Side-chain substitutions in a minibinder against the PID domain of human LDL receptor adapter protein 1

The site considered here, on the PID domain of human low density lipoprotein receptor adapter protein 1, presents a mixed chemical surface. Aromatic side chains project from its helices, flanked by lysine and arginine, while the neighboring strands offer polar side chains and backbone groups. A binder has to cover the nonpolar parts while compensating for the water it displaces from the polar ones.

Target sequence: LLEGMLFSLKYLGMTLVEQPKGEELSAAAIKRIVATAKASGKKLQKVTLKVSPRGIILTDNLTNQLIENVSIYRISYCTADKMHDKVFAYIAQSQHNQSLECHAFLCTKRKMAQAVTLTVAQAFKVAFEFWQVSKEEKEKRDKASQEGGDVLGAR

Starting binder, 74 residues: SGLTFEEKYQIAKRQVLGFLRAARARLKARGFSDGEIERMRKAMLEYLRDVVAESGNPDAAAANINTFINAYAQ

In silico complex, binder last:
Amino acid sequence: LLEGMLFSLKYLGMTLVEQPKGEELSAAAIKRIVATAKASGKKLQKVTLKVSPRGIILTDNLTNQLIENVSIYRISYCTADKMHDKVFAYIAQSQHNQSLECHAFLCTKRKMAQAVTLTVAQAFKVAFEFWQVSKEEKEKRDKASQEGGDVLGAR
Amino acid sequence: SGLTFEEKYQIAKRQVLGFLRAARARLKARGFSDGEIERMRKAMLEYLRDVVAESGNPDAAAANINTFINAYAQ
């Protein structure tokens, strides 16, 4: 997980949402995204989704070009949909403004959608644990520097 | 928006405190002691400052923290 877990998925699309989380909200958003994708008739883009403590990196599966780097700070909800059970989705704040976006992906199997969701949950836990360790180390350095500086100033 | 950073943080903080209260029984069922939950609360409120600074949207920032809470409470 520290290096990231890779998943090969198909991108269904995006829709705007009014709130940053919620099962009913995400289910309605996913329904709209799926309907739009079906109506378009176009083949879905194959993507690689890398899940790590830093967030989600989305790349085009064929070209390996970066599509988006979604910071873990921007992600507010992740789910494997109950109705469309091969669909994984996340809600994140847009990088460019304050709008909230629900992005949905088609997995090969229900268990893959569940695995992506659980992997994101684990990524959140690891990210917070790293933040806590980093904060504790900074506090130790700050205390040592303050004590050392006082000694030098006293000479 | 027209809200200061501290105003945004306080809005998000109230929501996070509510999420933690709602998750307390689940966290205890996972083996977290009262002391561990209190330490988690303090750490998450400090982390929330970073999230609010990055996001600028207090509702989204609080929901981000709730994702961490739920990951531990599973």

All structures and binding effects described here are computed, and none of the binders has been made or assayed.

In the starting model, binder helix 2 lies against target Y73, F128 and W131. Helix 3 runs from target P20 and K21, past S76, to F124 and K125. Each variant is built on, and compared with, the working design, meaning the best design up to that point.

Variant 1. The substitution is S to T at position 55, at the end of binder helix 2, where serine hydrogen-bonds to target Q93 through both backbone and side chain. The predicted effect is negative, and serine stays. Threonine rests against target Y73 and R74 and makes backbone hydrogen bonds with Q93 and Q98, but the side-chain bond to Q93 disappears. Binder F19, A63 and N64 also lose packing against target K21, S76 and Y73, respectively, which suggests that the added methyl group shifts how this design sits.

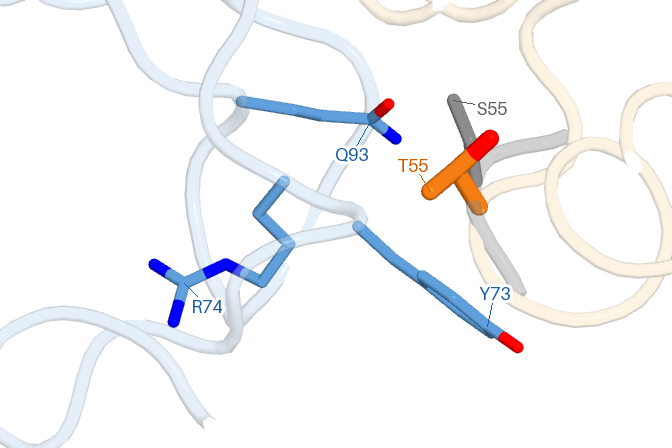
S to T at position 55, with the old side chain in gray, the new one in orange, and target Y73, R74 and Q93 in blue. In every panel, a dashed line is a polar contact in that particular model; only those that persist from model to model count as bonds in the text.

Variant 2. Near the end of helix 3, the change is Y to V at position 72. The tyrosine lies against target K125 and F128 and hydrogen-bonds to E129 and the K125 backbone. This substitution has a negative predicted effect and is not kept. Valine only grazes K125, and binder N64 loses its hold on target Y73. A short, β-branched side chain probably reaches too little of the target helix.

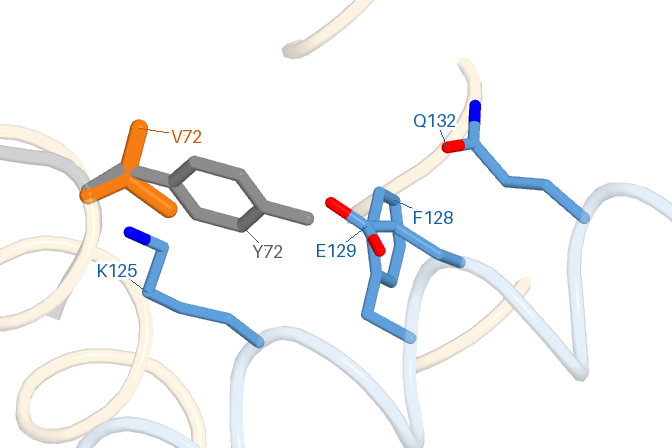
Y to V at position 72, beside target K125, F128, E129 and Q132.

Variant 3. Y to N at position 72 replaces the same ring, which contacts target K125, F128 and E129, with a small amide. The predicted effect is strongly negative, so tyrosine remains. The complex cannot be modelled reliably, leaving no new contacts to interpret. Asparagine plausibly supplies too little nonpolar surface, and it is also a poor helix former.

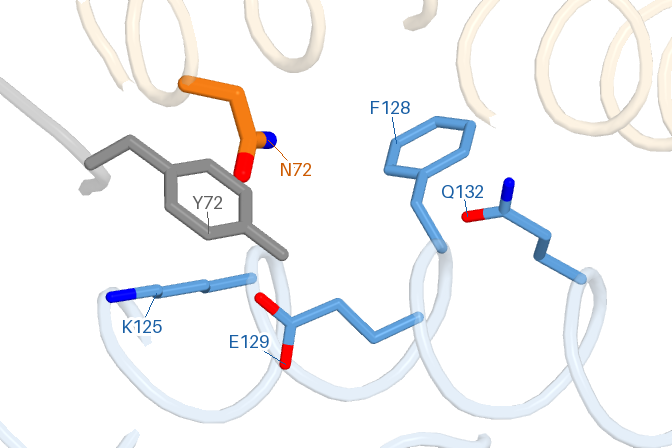
Y to N at position 72, with target K125, F128, E129 and Q132.

Variant 4. The substitution is A to E at position 71, where the helix 3 alanine sits against target A121 and K125. The predicted effect is neutral, and the working design is unchanged. Glutamate keeps the K125 contact and hydrogen-bonds to target Q122, but leaves A121. With other contacts both forming and breaking across the interface, the gains and losses may cancel.

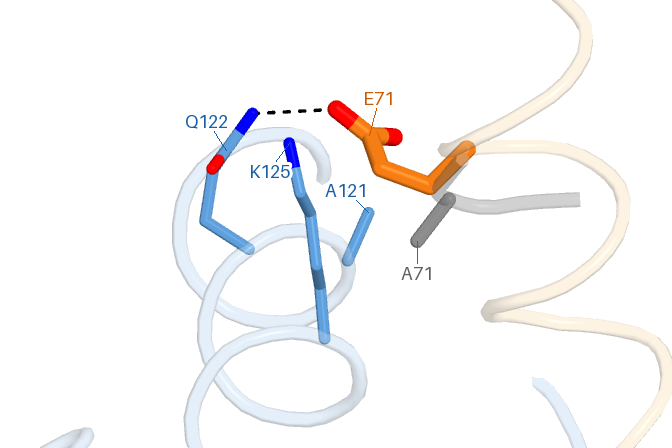
A to E at position 71, near target A121, Q122 and K125.

Variant 5. Early in helix 3, A to Y at position 60 enlarges a residue that only brushes target P20, S76, Q93 and L100. Here the predicted effect is negative, and alanine is retained. Tyrosine packs against all of these and R74, and hydrogen-bonds to the target backbone at Y73, R74 and I75. However, binder V51 and E54 come away from target Y73, and binder S55 loses its backbone bond with Q93. The ring appears to gain its contacts by displacing helix 2.

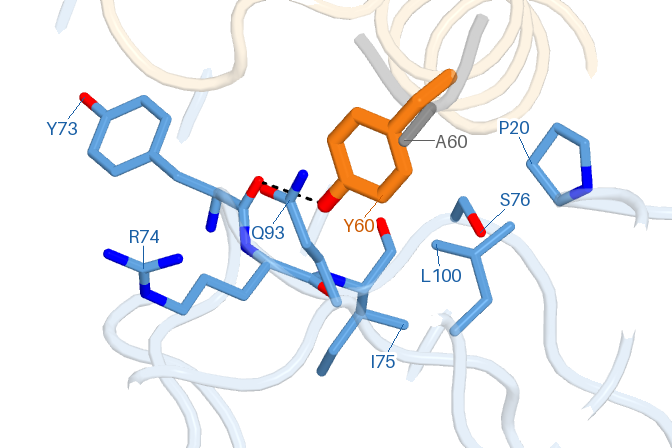
A to Y at position 60, among target P20, Y73, R74, I75, S76, Q93 and L100.

Variant 6. Y to Q at position 72 puts a flexible amide where the tyrosine meets target K125, F128 and E129. A large negative effect is predicted, and the variant is set aside. No dependable binding geometry emerges. Glutamine is longer than asparagine and suits helices well, so the shared problem is more likely polarity than length or helix stability.

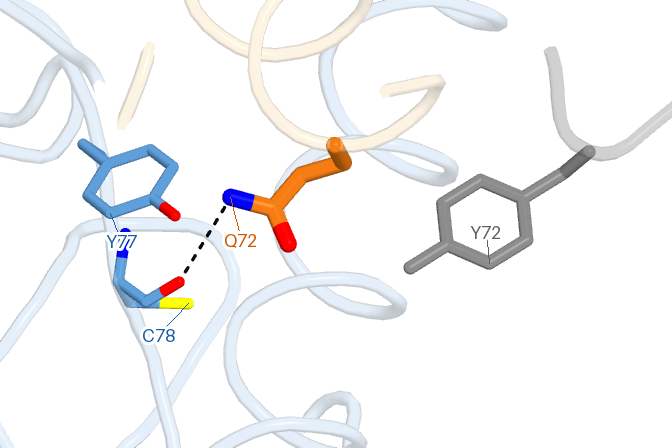
Y to Q at position 72, with the old binder superimposed on the new pose and target Y77 and C78 drawn.

Variant 7. The change is A to D at position 60, whose methyl group lies at the edge of contact with target P20, S76, Q93 and L100. The predicted effect is strongly negative, and alanine again stays. The binder's placement becomes uncertain. One likely cause is the cost of removing water from a carboxylate in a largely uncharged recess.

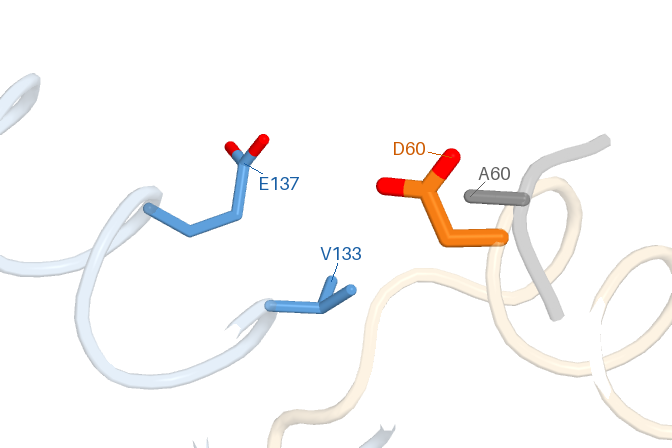
A to D at position 60, with the old binder overlaid on the new pose and target V133 and E137 drawn.

Variant 8. In helix 2, A to L at position 43 extends a side chain that touches target F128 and Q132. The substitution is neutral in the prediction and is not carried forward. Leucine contacts target W131, Q132 and K135 but not F128. Binder R39 gains a salt bridge to target E136, while binder Y72 loses its bond to E129. The larger residue seems to redistribute contacts without a net benefit.

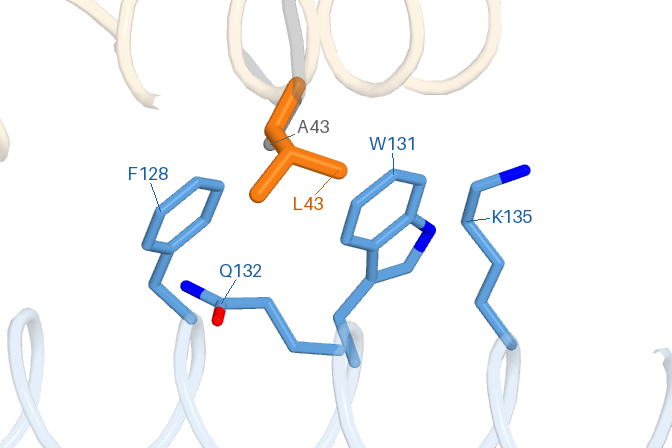
A to L at position 43, alongside target F128, W131, Q132 and K135.

Variant 9. N to E at position 66 introduces a charge on helix 3, where asparagine makes only glancing contact with target K21. Predicted binding is essentially unchanged, so asparagine is kept. Glutamate lies along K21 and forms a salt bridge with it, while binder N64 and Y72 give up some contact with target Y73 and K125, respectively. An ion pair exposed to water often contributes little, which may be the case here.

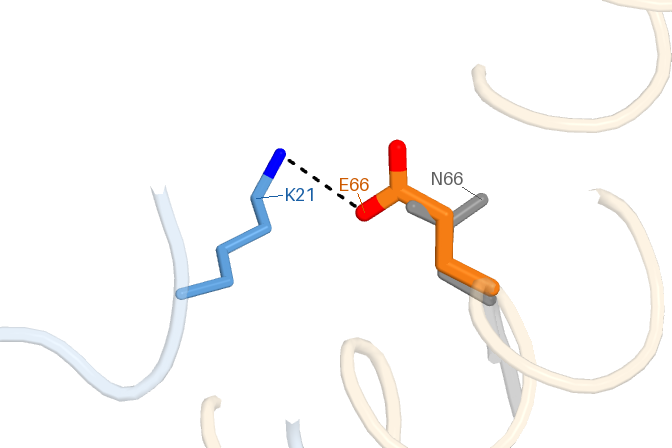
N to E at position 66, next to target K21.

Variant 10. The substitution is S to R at position 55, removing the hydroxyl that hydrogen-bonds to target Q93. Its predicted effect is negative and large, and serine remains. The model yields no trustworthy arrangement of the two chains. Arginine may be too long for this space, and its charge could be repelled by nearby target R74.

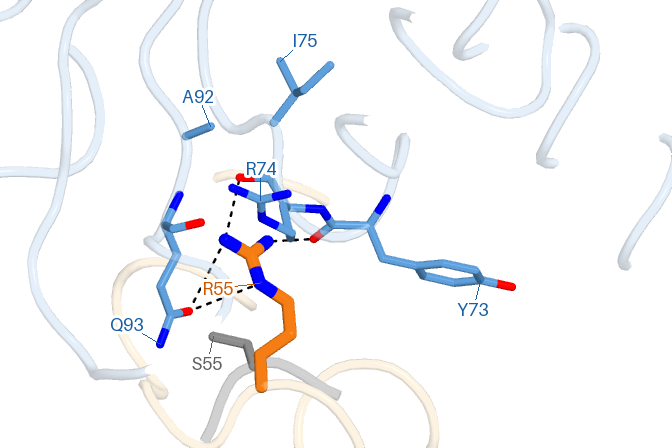
S to R at position 55, with target Y73, R74, I75, A92 and Q93.

Variant 11. A to V at position 60 adds a branch to the alanine that sits loosely by target P20, S76, Q93 and L100. The predicted effect is strongly positive, and this variant becomes the working design. Valine packs against Q93, while binder S55 loses its side-chain bond to that residue. These modest contact changes do not account for the size of the gain. A reasonable inference is that valine fills space left by alanine without the bulk of tyrosine or the charge of aspartate.

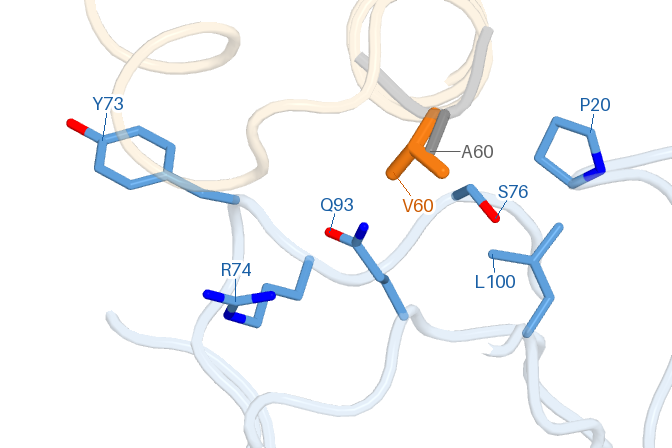
A to V at position 60, among target P20, Y73, R74, S76, Q93 and L100.

Variant 12. S to T at position 55 is now made with binder V60 present, where serine retains only its backbone hydrogen bond with target Q93. The predicted effect is positive, and T55 joins the working design. Threonine preserves that bond and packs against target R74, without the losses elsewhere seen in variant 1. The two variants differ only at position 60, so valine may seat the binder in a way that accommodates the extra methyl group.

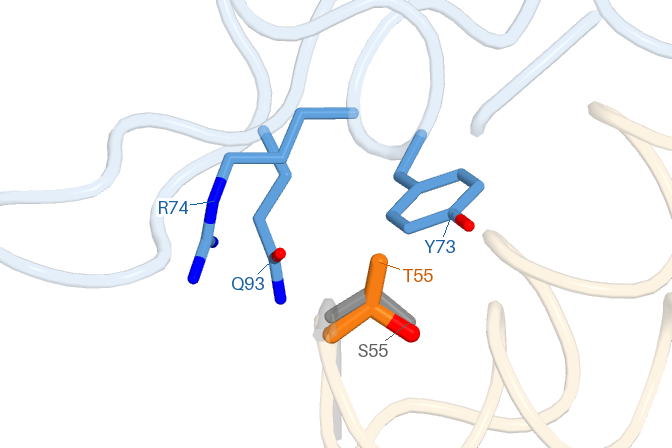
S to T at position 55, beside target Y73, R74 and Q93.

Variant 13. The change is Y to L at position 72, where tyrosine currently rests on target K125 and F128 and hydrogen-bonds to E129. A slightly positive effect is predicted, and leucine is adopted. It keeps only the K125 contact. Binder F68 also reaches K125, and binder A43 loses contact with target Q132. The contacts do not clearly explain the gain, but the series suggests that the tyrosine hydroxyl is dispensable in this design, provided that the side chain is hydrophobic and longer than valine.

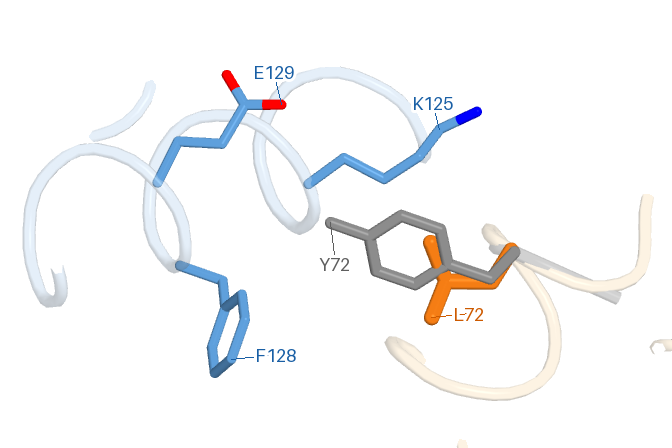
Y to L at position 72, with target K125, F128 and E129.

Variant 14. One helical turn earlier, F to L at position 68 replaces a ring that lies against target F124, K125 and F128. The predicted effect is positive but small, and the substitution is carried forward. Leucine touches the same residues, so the contacts alone offer no explanation. It may fit more easily between the target's rings, or help through its greater helix propensity.

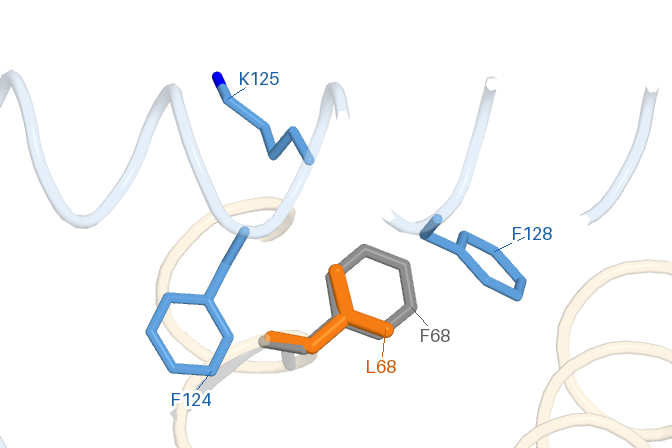
F to L at position 68, facing target F124, K125 and F128.

Variant 15. In the loop between helices 2 and 3, N to D at position 57 alters a residue that scarcely reaches target Q93. The predicted effect is neutral, and asparagine stays. Aspartate is just as peripheral, which probably explains why the charge is tolerated. A salt bridge appears elsewhere, between binder E46 and target K135, without evident benefit.

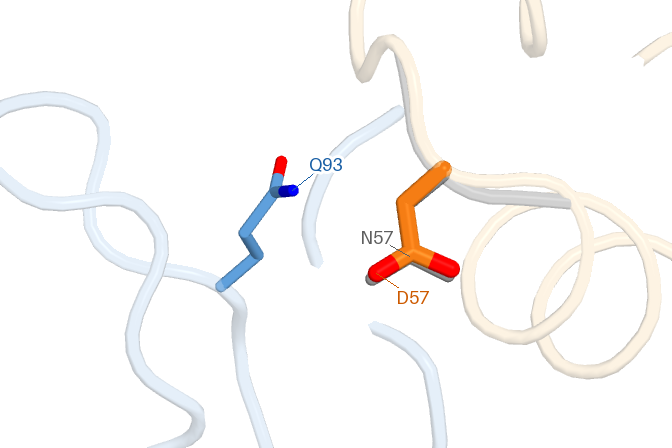
N to D at position 57, near target Q93.

Variant 16. N to W at position 66 places a large aromatic group where asparagine lightly touches target K21. The prediction shows no appreciable effect, and the working design stands. Tryptophan packs against target K21 and Y77, while binder L68 loses contact with target K125. As with glutamate, added contact at this apparently peripheral position seems to matter little.

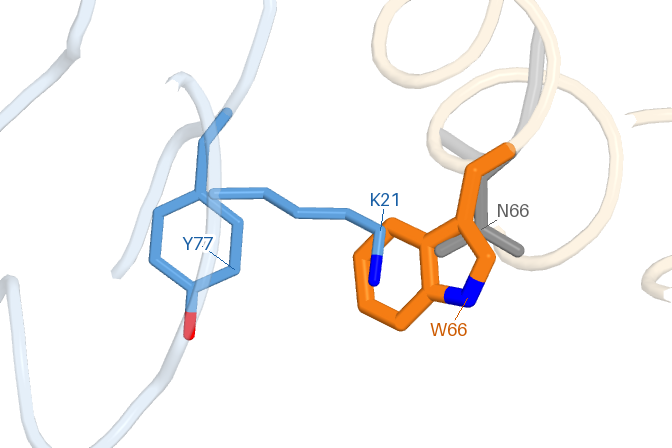
N to W at position 66, with target K21 and Y77.

The best design overall is variant 14, which combines S to T at position 55, A to V at position 60, F to L at position 68 and Y to L at position 72. Its predicted binding is far better than that of the starting design, and its interface is modelled with confidence.

Final sequence: SGLTFEEKYQIAKRQVLGFLRAARARLKARGFSDGEIERMRKAMLEYLRDVVAETGNPDVAAANINTLINALAQ

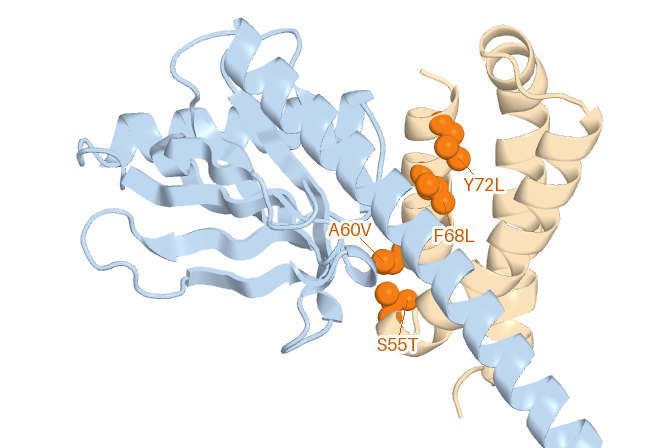
The whole final complex, with the target in pale blue, the binder in pale orange, and side chains that differ from the start as orange spheres.

The predictions favor a binder that covers the target's aromatic residues while pairing with its exposed backbone. On helix 2, binder A43, M44, E46, Y47, D50 and V51 together cover target Y73, F128 and W131, and binder E54 forms a salt bridge with target R74. On helix 3, N64 hydrogen-bonds to the target backbone at I72, Y73 and I75, and T67 does so at S76. Of these binder positions only 43 is varied, so their roles are inferred from the modelled structure.

Among the varied positions, the clearest preference is for a compact hydrophobic residue, valine, at 60. Threonine is favored at 55 once that valine is present. Position 72 calls for a hydrophobic side chain with enough reach to lie against target K125, and leucine has a slight edge over the original aromatic residue both there and at 68. The predictions argue against tyrosine or aspartate at 60, arginine at 55, and valine or polar amides at 72. They are indifferent to the added charge or bulk tried at 43, 57, 66 and 71, even where it creates new contacts.